# Side-chain recognition in a minibinder against DNA-3-methyladenine glycosylase II

The target was DNA-3-methyladenine glycosylase II from Rhodobacterales, a repair enzyme that removes alkylated bases from DNA. The site comprised several loops and their flanking helices, offering exposed backbone, scattered hydrophobic groups and many basic side chains.

Target sequence: MEILTIGSMEDIKTAVRLLNVPEFSKIFLLCGPIPLRREPPGFATLFKVVIGQQVSVASAAAIWSRLEDAGLSRQSQVARASIEELAVIGLSRPKIRYAHALSQNLIDYDSLTILPDVEVLDILTQITGIGRWTAQVYALTALGRTDVFPYGDLALQEATRLAFNLPTRPDAKKMSNLAQEWAPWRAVAARLLWAYYKHLKLQKEKI

Starting minibinder, 81 residues: MEFTEEEIEEMANSEEFILHLLDMVMSGAFDILEDPDLTEEERFEESYEELFDAYYYQLGQSEEDAKLMAYAFIYAYYKNQ

Here is the predicted structure of the unmutated complex.
Amino acid sequence: MEILTIGSMEDIKTAVRLLNVPEFSKIFLLCGPIPLRREPPGFATLFKVVIGQQVSVASAAAIWSRLEDAGLSRQSQVARASIEELAVIGLSRPKIRYAHALSQNLIDYDSLTILPDVEVLDILTQITGIGRWTAQVYALTALGRTDVFPYGDLALQEATRLAFNLPTRPDAKKMSNLAQEWAPWRAVAARLLWAYYKHLKLQKEKI
Amino acid sequence: MEFTEEEIEEMANSEEFILHLLDMVMSGAFDILEDPDLTEEERFEESYEELFDAYYYQLGQSEEDAKLMAYAFIYAYYKNQ
């Protein structure tokens, strides 16, 4: 049995058809091309996800740009960076600790591409500063896994409330339970919900 | 106490916060609030400092709004546990 991945827009279109969920079909038509959200496997992508914890897309991008400009986006450079160098870039105290822990860990990134989702998540979440959300986002983006779902993600939770007309934003447990019906394409469901989220935000900004 | 619990709850349910939450959560997570190496007090303080810096310095919110949005974000975490 081979590891299935999302590698193209055609994979997303096929998954939408197989999901056969009216709300996802409507989102697919409404939002146009759904972002593929693929990233290269490796340290830089995982570190970028860590940088994005608890900040906006704009803030994460600014921090990442400063890391790149300072030559601190690669594993060996981060491993040797002082606390002071990372603090000047703008990493918070916990993220400096996470950056060092990640850069000093001997992760075999190539082996992650062929391991089952459960093993990937188990390996990644043992690293200081990498919780479930960060591991799930890495598996979805860098590894293209079809069935990983970051159910703790607040944007997914709110997008789900709106798409399915729920009375309240579902918590992480409710999201996990709802998403079981979307297997084995839960990562495509996440892409659709993130696209819907962005679409709604852009509509609000026009007003 | 800078803000009442009612003020924090009102911000956390407001359209303004929800729109920022929708934008932020594409890159955000609660990993710091769940860090097992930190005490509950440290989790709050470290998360609050990160969120305040993001709202105030990166997004240009007023000091008062940045504080209230940071509290609202953490409130949203605990409310949906």

However reasonable they seem, all structures and binding effects described here were computed, not measured.

In the starting model, the binder's L21, F30 and F73 gathered around target L154, while its acidic residues met target R93, K95, R97, K201 and K204. Each round altered the incumbent, the best design up to that point. Residues below belong to the binder unless identified as the target's.

## Round 1: I32L + E46D

With I32L + E46D, predicted affinity was lower than for the starting design, which was kept. I32 in helix 3 had rested against target Q54, P94 and Y98, and E46 in helix 4 had formed a salt bridge with target R93. The variant could not be placed reliably, so neither altered branching nor the shorter acid could be singled out.

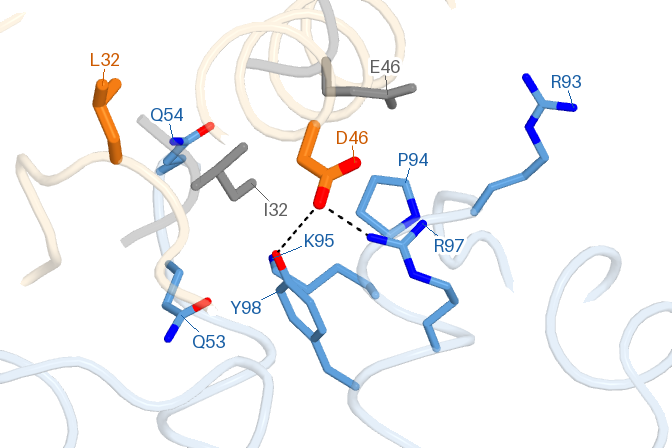
I32L + E46D, with old side chains gray, new ones orange, and target residues including R93, P94 and Y98 blue. Each close-up shows one of several predicted models, with close polar atoms joined by dashes; the text counts only contacts that most of the models share.

## Round 2: D31Y + Q81L

D31Y + Q81L scored far below the incumbent. D31 in helix 3 had hydrogen-bonded to target Q53, T134 and the G131 backbone, whereas the terminal Q81 had no lasting contact. No dependable binding geometry emerged, plausibly because tyrosine could not fit a polar niche suited to a small carboxylate.

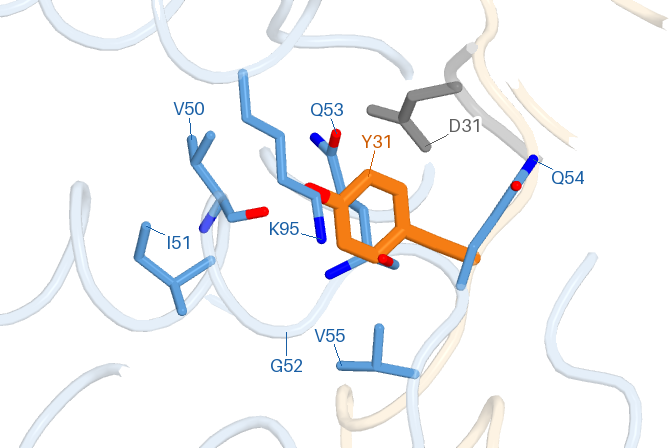
D31Y superimposed on the earlier pose, near target G52, Q53 and Q54.

## Round 3: V25N + A76L

V25N + A76L was predicted to strengthen binding greatly and became the incumbent. In the loop after helix 2, V25 had touched target A155. N25 instead lay against target G52, V55, V57 and A60, hydrogen-bonding to the G52 backbone and pairing its own backbone with that of V55.

In helix 5, A76 had only grazed target R169, while the larger L76 joined the hydrophobic cluster around target L154. Better loop seating, added nonpolar burial or both could have supplied the gain.

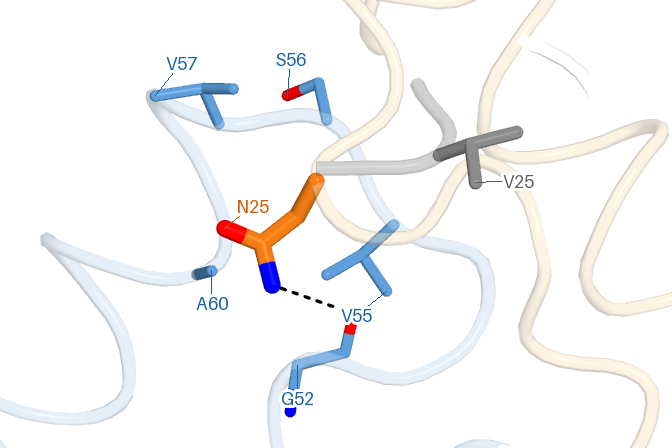
V25N beside target G52, V55, V57 and A60, with the earlier binder superimposed on the variant's pose.

## Round 4: E34R + E50W

E34R + E50W was predicted to be strongly deleterious. E34 in helix 3 had hydrogen-bonded to the backbone of target R132. E50 in helix 4 had made a hydrogen bond to target S92 and a salt bridge to target K95. The variant's placement was uncertain, but trading acids for a cation and a bulky ring probably suited this basic surface poorly.

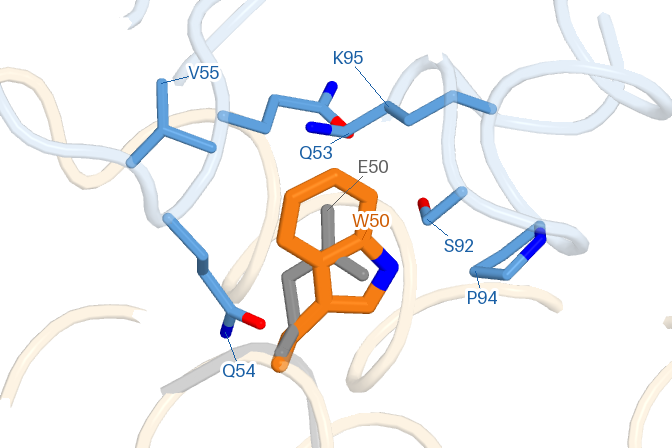
E50W superimposed on the earlier pose, among target Q54, S92 and K95.

## Round 5: M26Q + Q58D

Predicted affinity was essentially unchanged by M26Q + Q58D, and the incumbent stayed. In the loop, Q26 preserved methionine's packing and added hydrogen bonds to the backbone of target V49 and Q53. In helix 4, the shorter D58 still bonded to target S56 but lost Q58's reach to target V55 and S59. The effects may have been small or offsetting.

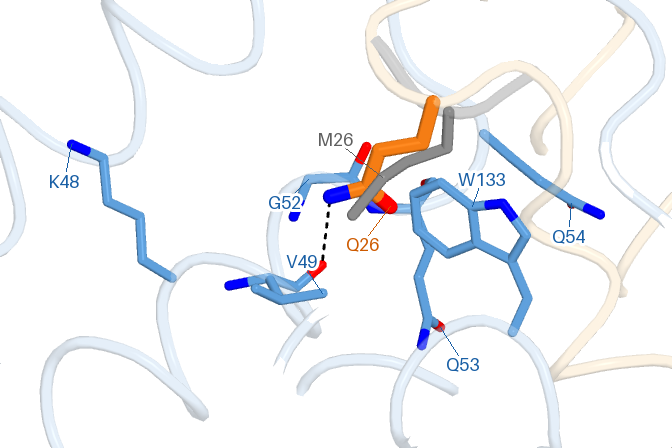
M26Q beside target V49, G52, Q53 and W133.

## Round 6: I18R + N80M

I18R + N80M was predicted to weaken binding markedly. I18 in helix 2 had packed against target E158 and Y197. R18 gained a salt bridge to the former, but lost packing on the latter and approached the like charge of target R161. In helix 5, M80 only brushed target D171, where N80 had nestled. Repulsion and looser packing may have outweighed the new ion pair.

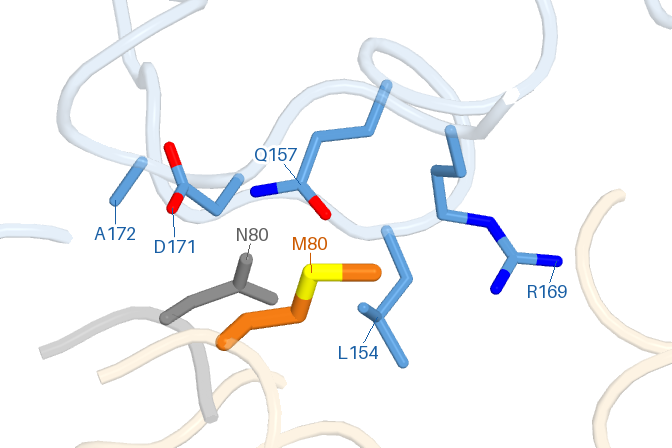
N80M near target R169, D171 and A172.

## Round 7: I18P + E50D

I18P + E50D scored level with the incumbent and was not adopted. P18 lost packing against target Y197 but kept the backbone hydrogen bond to it. D50 gave up contact with target Q54 while still engaging target S92 and K95, suggesting that the carboxylate mattered more than side-chain length.

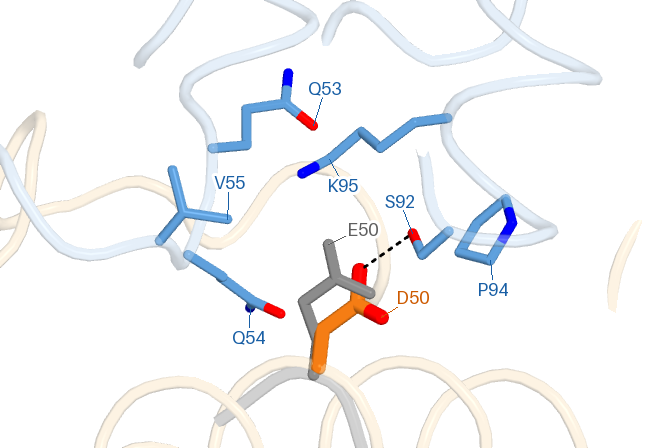
E50D among target Q54, S92 and K95.

## Round 8: E46D + N80H

Predicted affinity was much lower with E46D + N80H. The salt bridge from position 46 shifted from target R97 to R93, while H80 touched target D171 as N80 had. Elsewhere, N25 and I32 lost some packing. E46D had also appeared in the unfavorable first round, which cast suspicion on the shorter acid, although it was never tested alone.

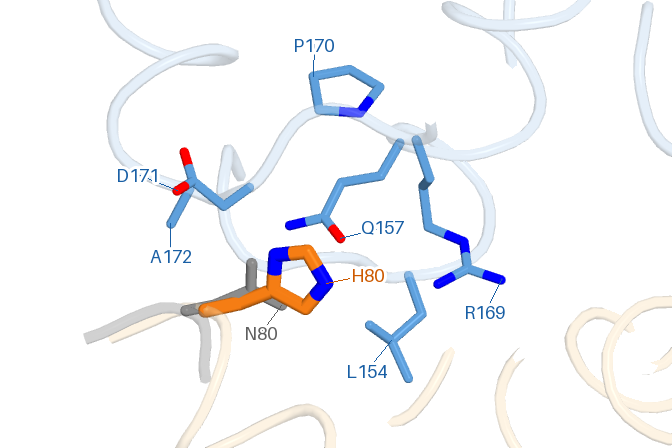
N80H beside target R169, D171 and A172.

## Round 9: N25A + Q58D

N25A + Q58D was predicted to be neutral, leaving the incumbent in place. A25 lost asparagine's hydrogen bond to target G52 but retained the backbone pairing with target V55. D58 still bonded to target S56 and S59. The N25 amide therefore seemed dispensable, with the position of the loop backbone perhaps counting for more.

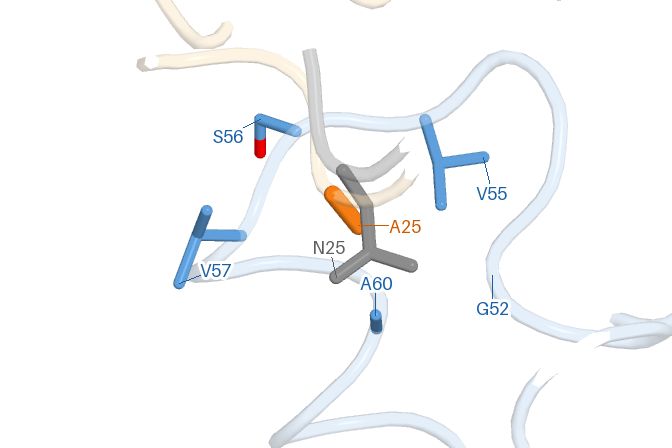
N25A against target G52, V55 and V57.

## Round 10: D23E + F30W

D23E + F30W made no appreciable difference to predicted affinity and was set aside. At the end of helix 2, E23 kept the backbone bond to target V57 but lost D23's salt bridge to target K201. In helix 3, W30 covered target L154 as F30 had and added a hydrogen bond to the target's G152 backbone. There appeared to be room for a larger ring.

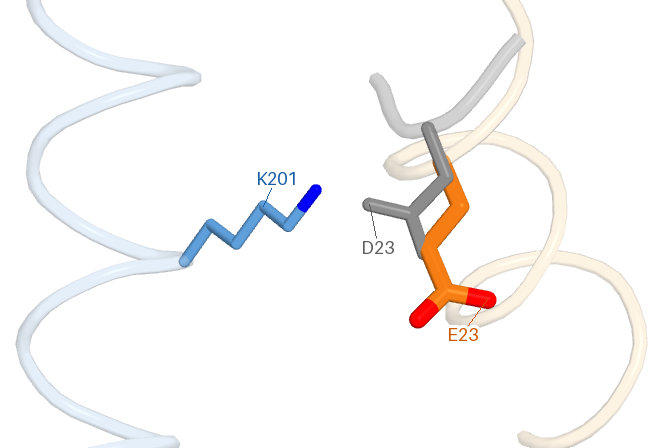
D23E shown with target K201.

## Round 11: E15D + G28V

E15D + G28V scored far below the incumbent. In helix 2, D15 retained E15's salt bridge to target K204 but not its packing. G28 had lain just within reach of target W133 and G152–L154. V28 pressed against target G152 and L154, while its loop neighbors N25 and M26 lost contacts. A branched side chain may have distorted a loop that relied on glycine's small size and flexibility.

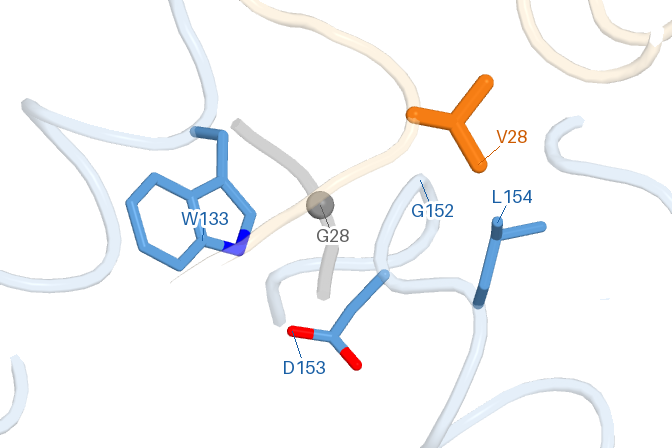
G28V beside target W133, G152, D153 and L154.

## Round 12: M26Q + G28V

M26Q + G28V was predicted to weaken binding severely. M26 had lain against target V49, G52, Q53 and W133, but the variant gave no trustworthy pose for comparison. Because M26Q had been tolerated in round 5, the likelier cause was G28V, shared with round 11.

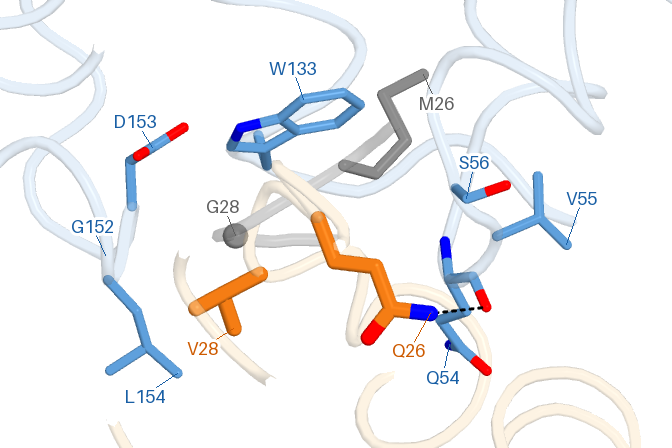
M26Q + G28V with target Q54, W133, G152 and L154.

## Round 13: I18F + L22M

I18F + L22M was predicted to be beneficial, and both helix 2 substitutions entered the incumbent. F18 kept isoleucine's contact with target E158 and exchanged packing on target Y197 for target L154 and R169. M22 lay along target Y197, K198 and K201, just as leucine had. Nearby, F17 reached target L154 and N13 hydrogen-bonded to target R169. The ring's broader surface offered a plausible explanation, though methionine's share could not be separated.

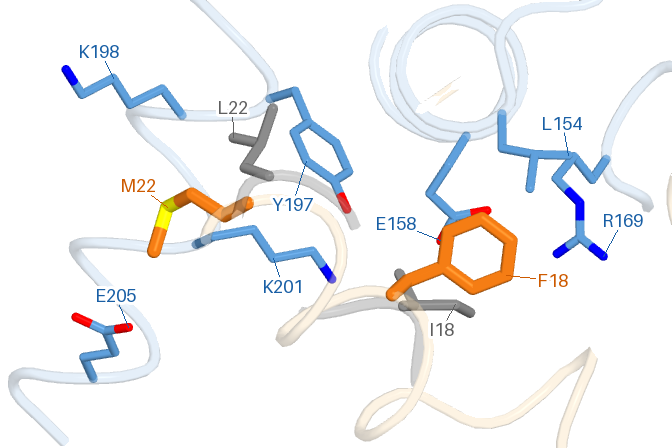
I18F + L22M among target L154, E158, R169, Y197, K198 and K201.

## Round 14: M24I + M69L

M24I + M69L scored on a par with the new incumbent and was not kept. Packing by loop residue 24 moved from target V55 and S56 to Q54, while position 69 in helix 5 had no stable contact in either form. S27 lost its hydrogen bonds to target D153 and L154, perhaps offset by added packing at N25 and D31.

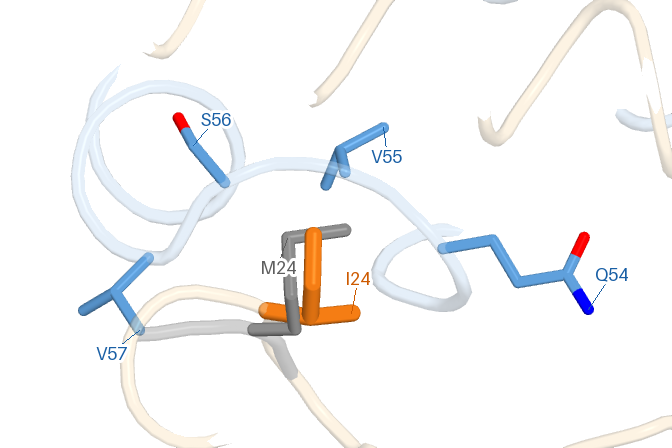
M24I beside target Q54, V55 and S56.

## Round 15: M24I + G60K

M24I + G60K was predicted to be neutral, so the incumbent stood. I24 again shifted to target Q54, and S27 again lost its hydrogen bonds. Neither glycine nor lysine at loop position 60 engaged the target persistently, which probably explained the tolerance of a new charge.

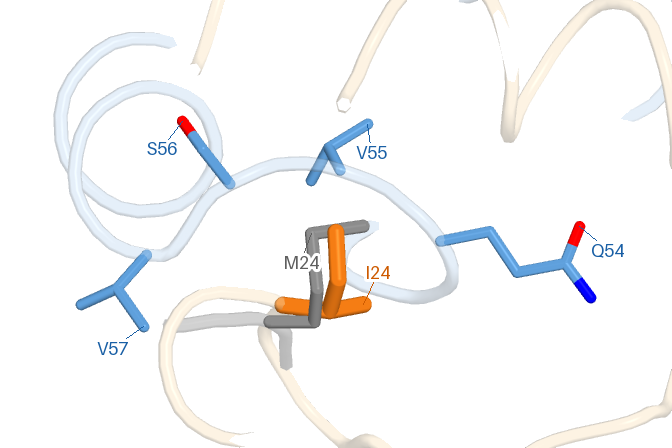
M24I with target Q54 through V57.

## Round 16: M22I + S27L

For M22I + S27L, predicted affinity was far lower. I22 kept methionine's partners. L27 still touched target A155 but lost serine's hydrogen bond to target D153 and its backbone pairing with target L154. Those bonds had vanished without net cost in the M24I variants, so their loss alone was a poor explanation. Leucine's bulk in the loop or isoleucine's branching in the helix may have contributed.

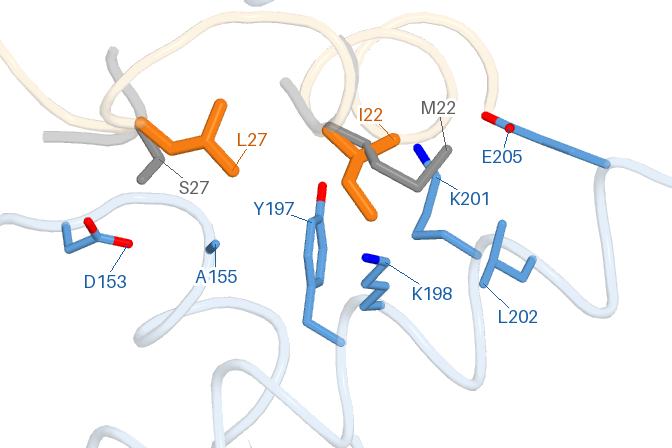
M22I + S27L with target D153, A155, Y197, K198 and K201.

## Round 17: L21M + E50L

L21M + E50L was predicted to be highly deleterious. In helix 2, M21 kept leucine's contact with target L154 and added target Y197. L50 merely touched target S92, forfeiting the hydrogen bond there and the salt bridge to target K95, and E46 lost its pairing with target R97. Together with rounds 4 and 7, this pointed to a need for an acid at position 50.

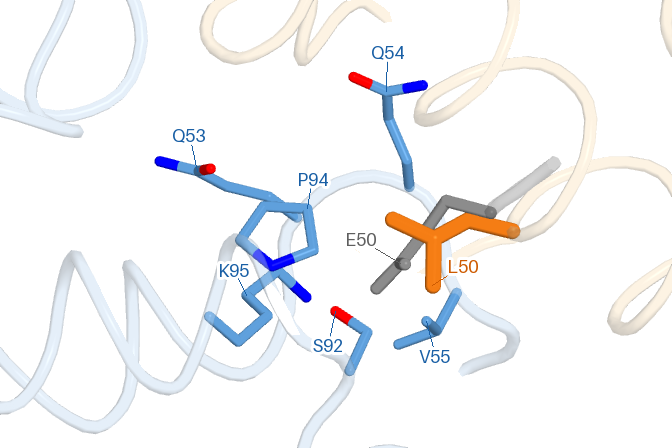
E50L among target Q54, S92, P94 and K95.

## Round 18: D23T + N25M

D23T + N25M scored far below the incumbent. T23 kept the backbone bond to target V57 and removed a like charge near target E205. M25 lost asparagine's hydrogen bond to target G52 but added backbone pairing with target Q54. These local changes did not explain the result, since A25 had managed without the amide. Contacts lost at S27 and D31 hinted that the longer side chain had displaced the loop.

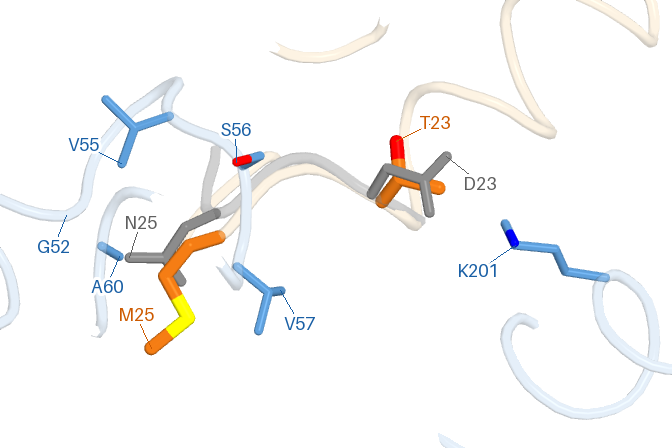
D23T + N25M beside target G52, V55, V57, A60 and K201.

## The resulting design

The best design carried V25N + A76L from round 3 and I18F + L22M from round 13. Its predicted affinity was far higher than that of the start, and its interface was modelled with confidence.

Final sequence: MEFTEEEIEEMANSEEFFLHLMDMNMSGAFDILEDPDLTEEERFEESYEELFDAYYYQLGQSEEDAKLMAYAFIYLYYKNQ

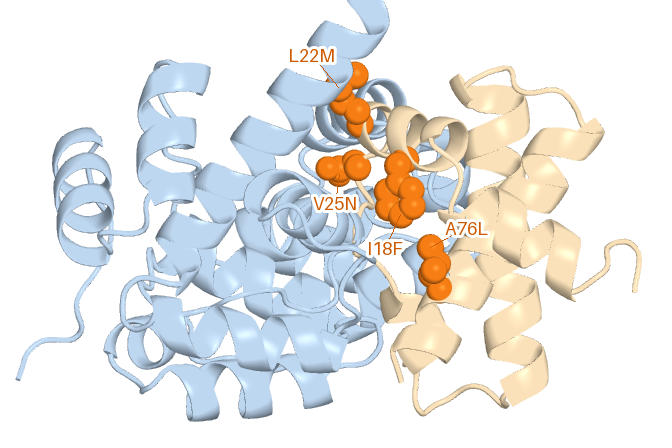
The final complex, with the target pale blue, the binder pale orange, and the side chains from I18F, L22M, V25N and A76L as orange spheres.

## What the target wants from a binder

The predictions favored a hydrophobic cluster around target L154, built from F17, F18, L21, F30, F73 and L76, with M22 lying along target Y197, K198 and K201. They also favored close backbone pairing of binder residues 23 and 25 with target V57 and V55. Compact loop residues suited this arrangement: asparagine or alanine at 25, serine at 27 and glycine at 28.

The favored polar contacts came largely from acids. D31 sat among target Q53, G131 and T134, either glutamate or aspartate at 50 bridged target S92 and K95, and E34, D35, E46 and E49 faced the target's arginines.

The predictions argued against tyrosine at 31, hydrophobic replacements at 50, methionine at 25, added bulk at 27 or 28, arginine at 18 and a shortened acid at 46. Because substitutions always came in pairs, these preferences remained inferences, best supported for an acid at 50 and glycine at 28.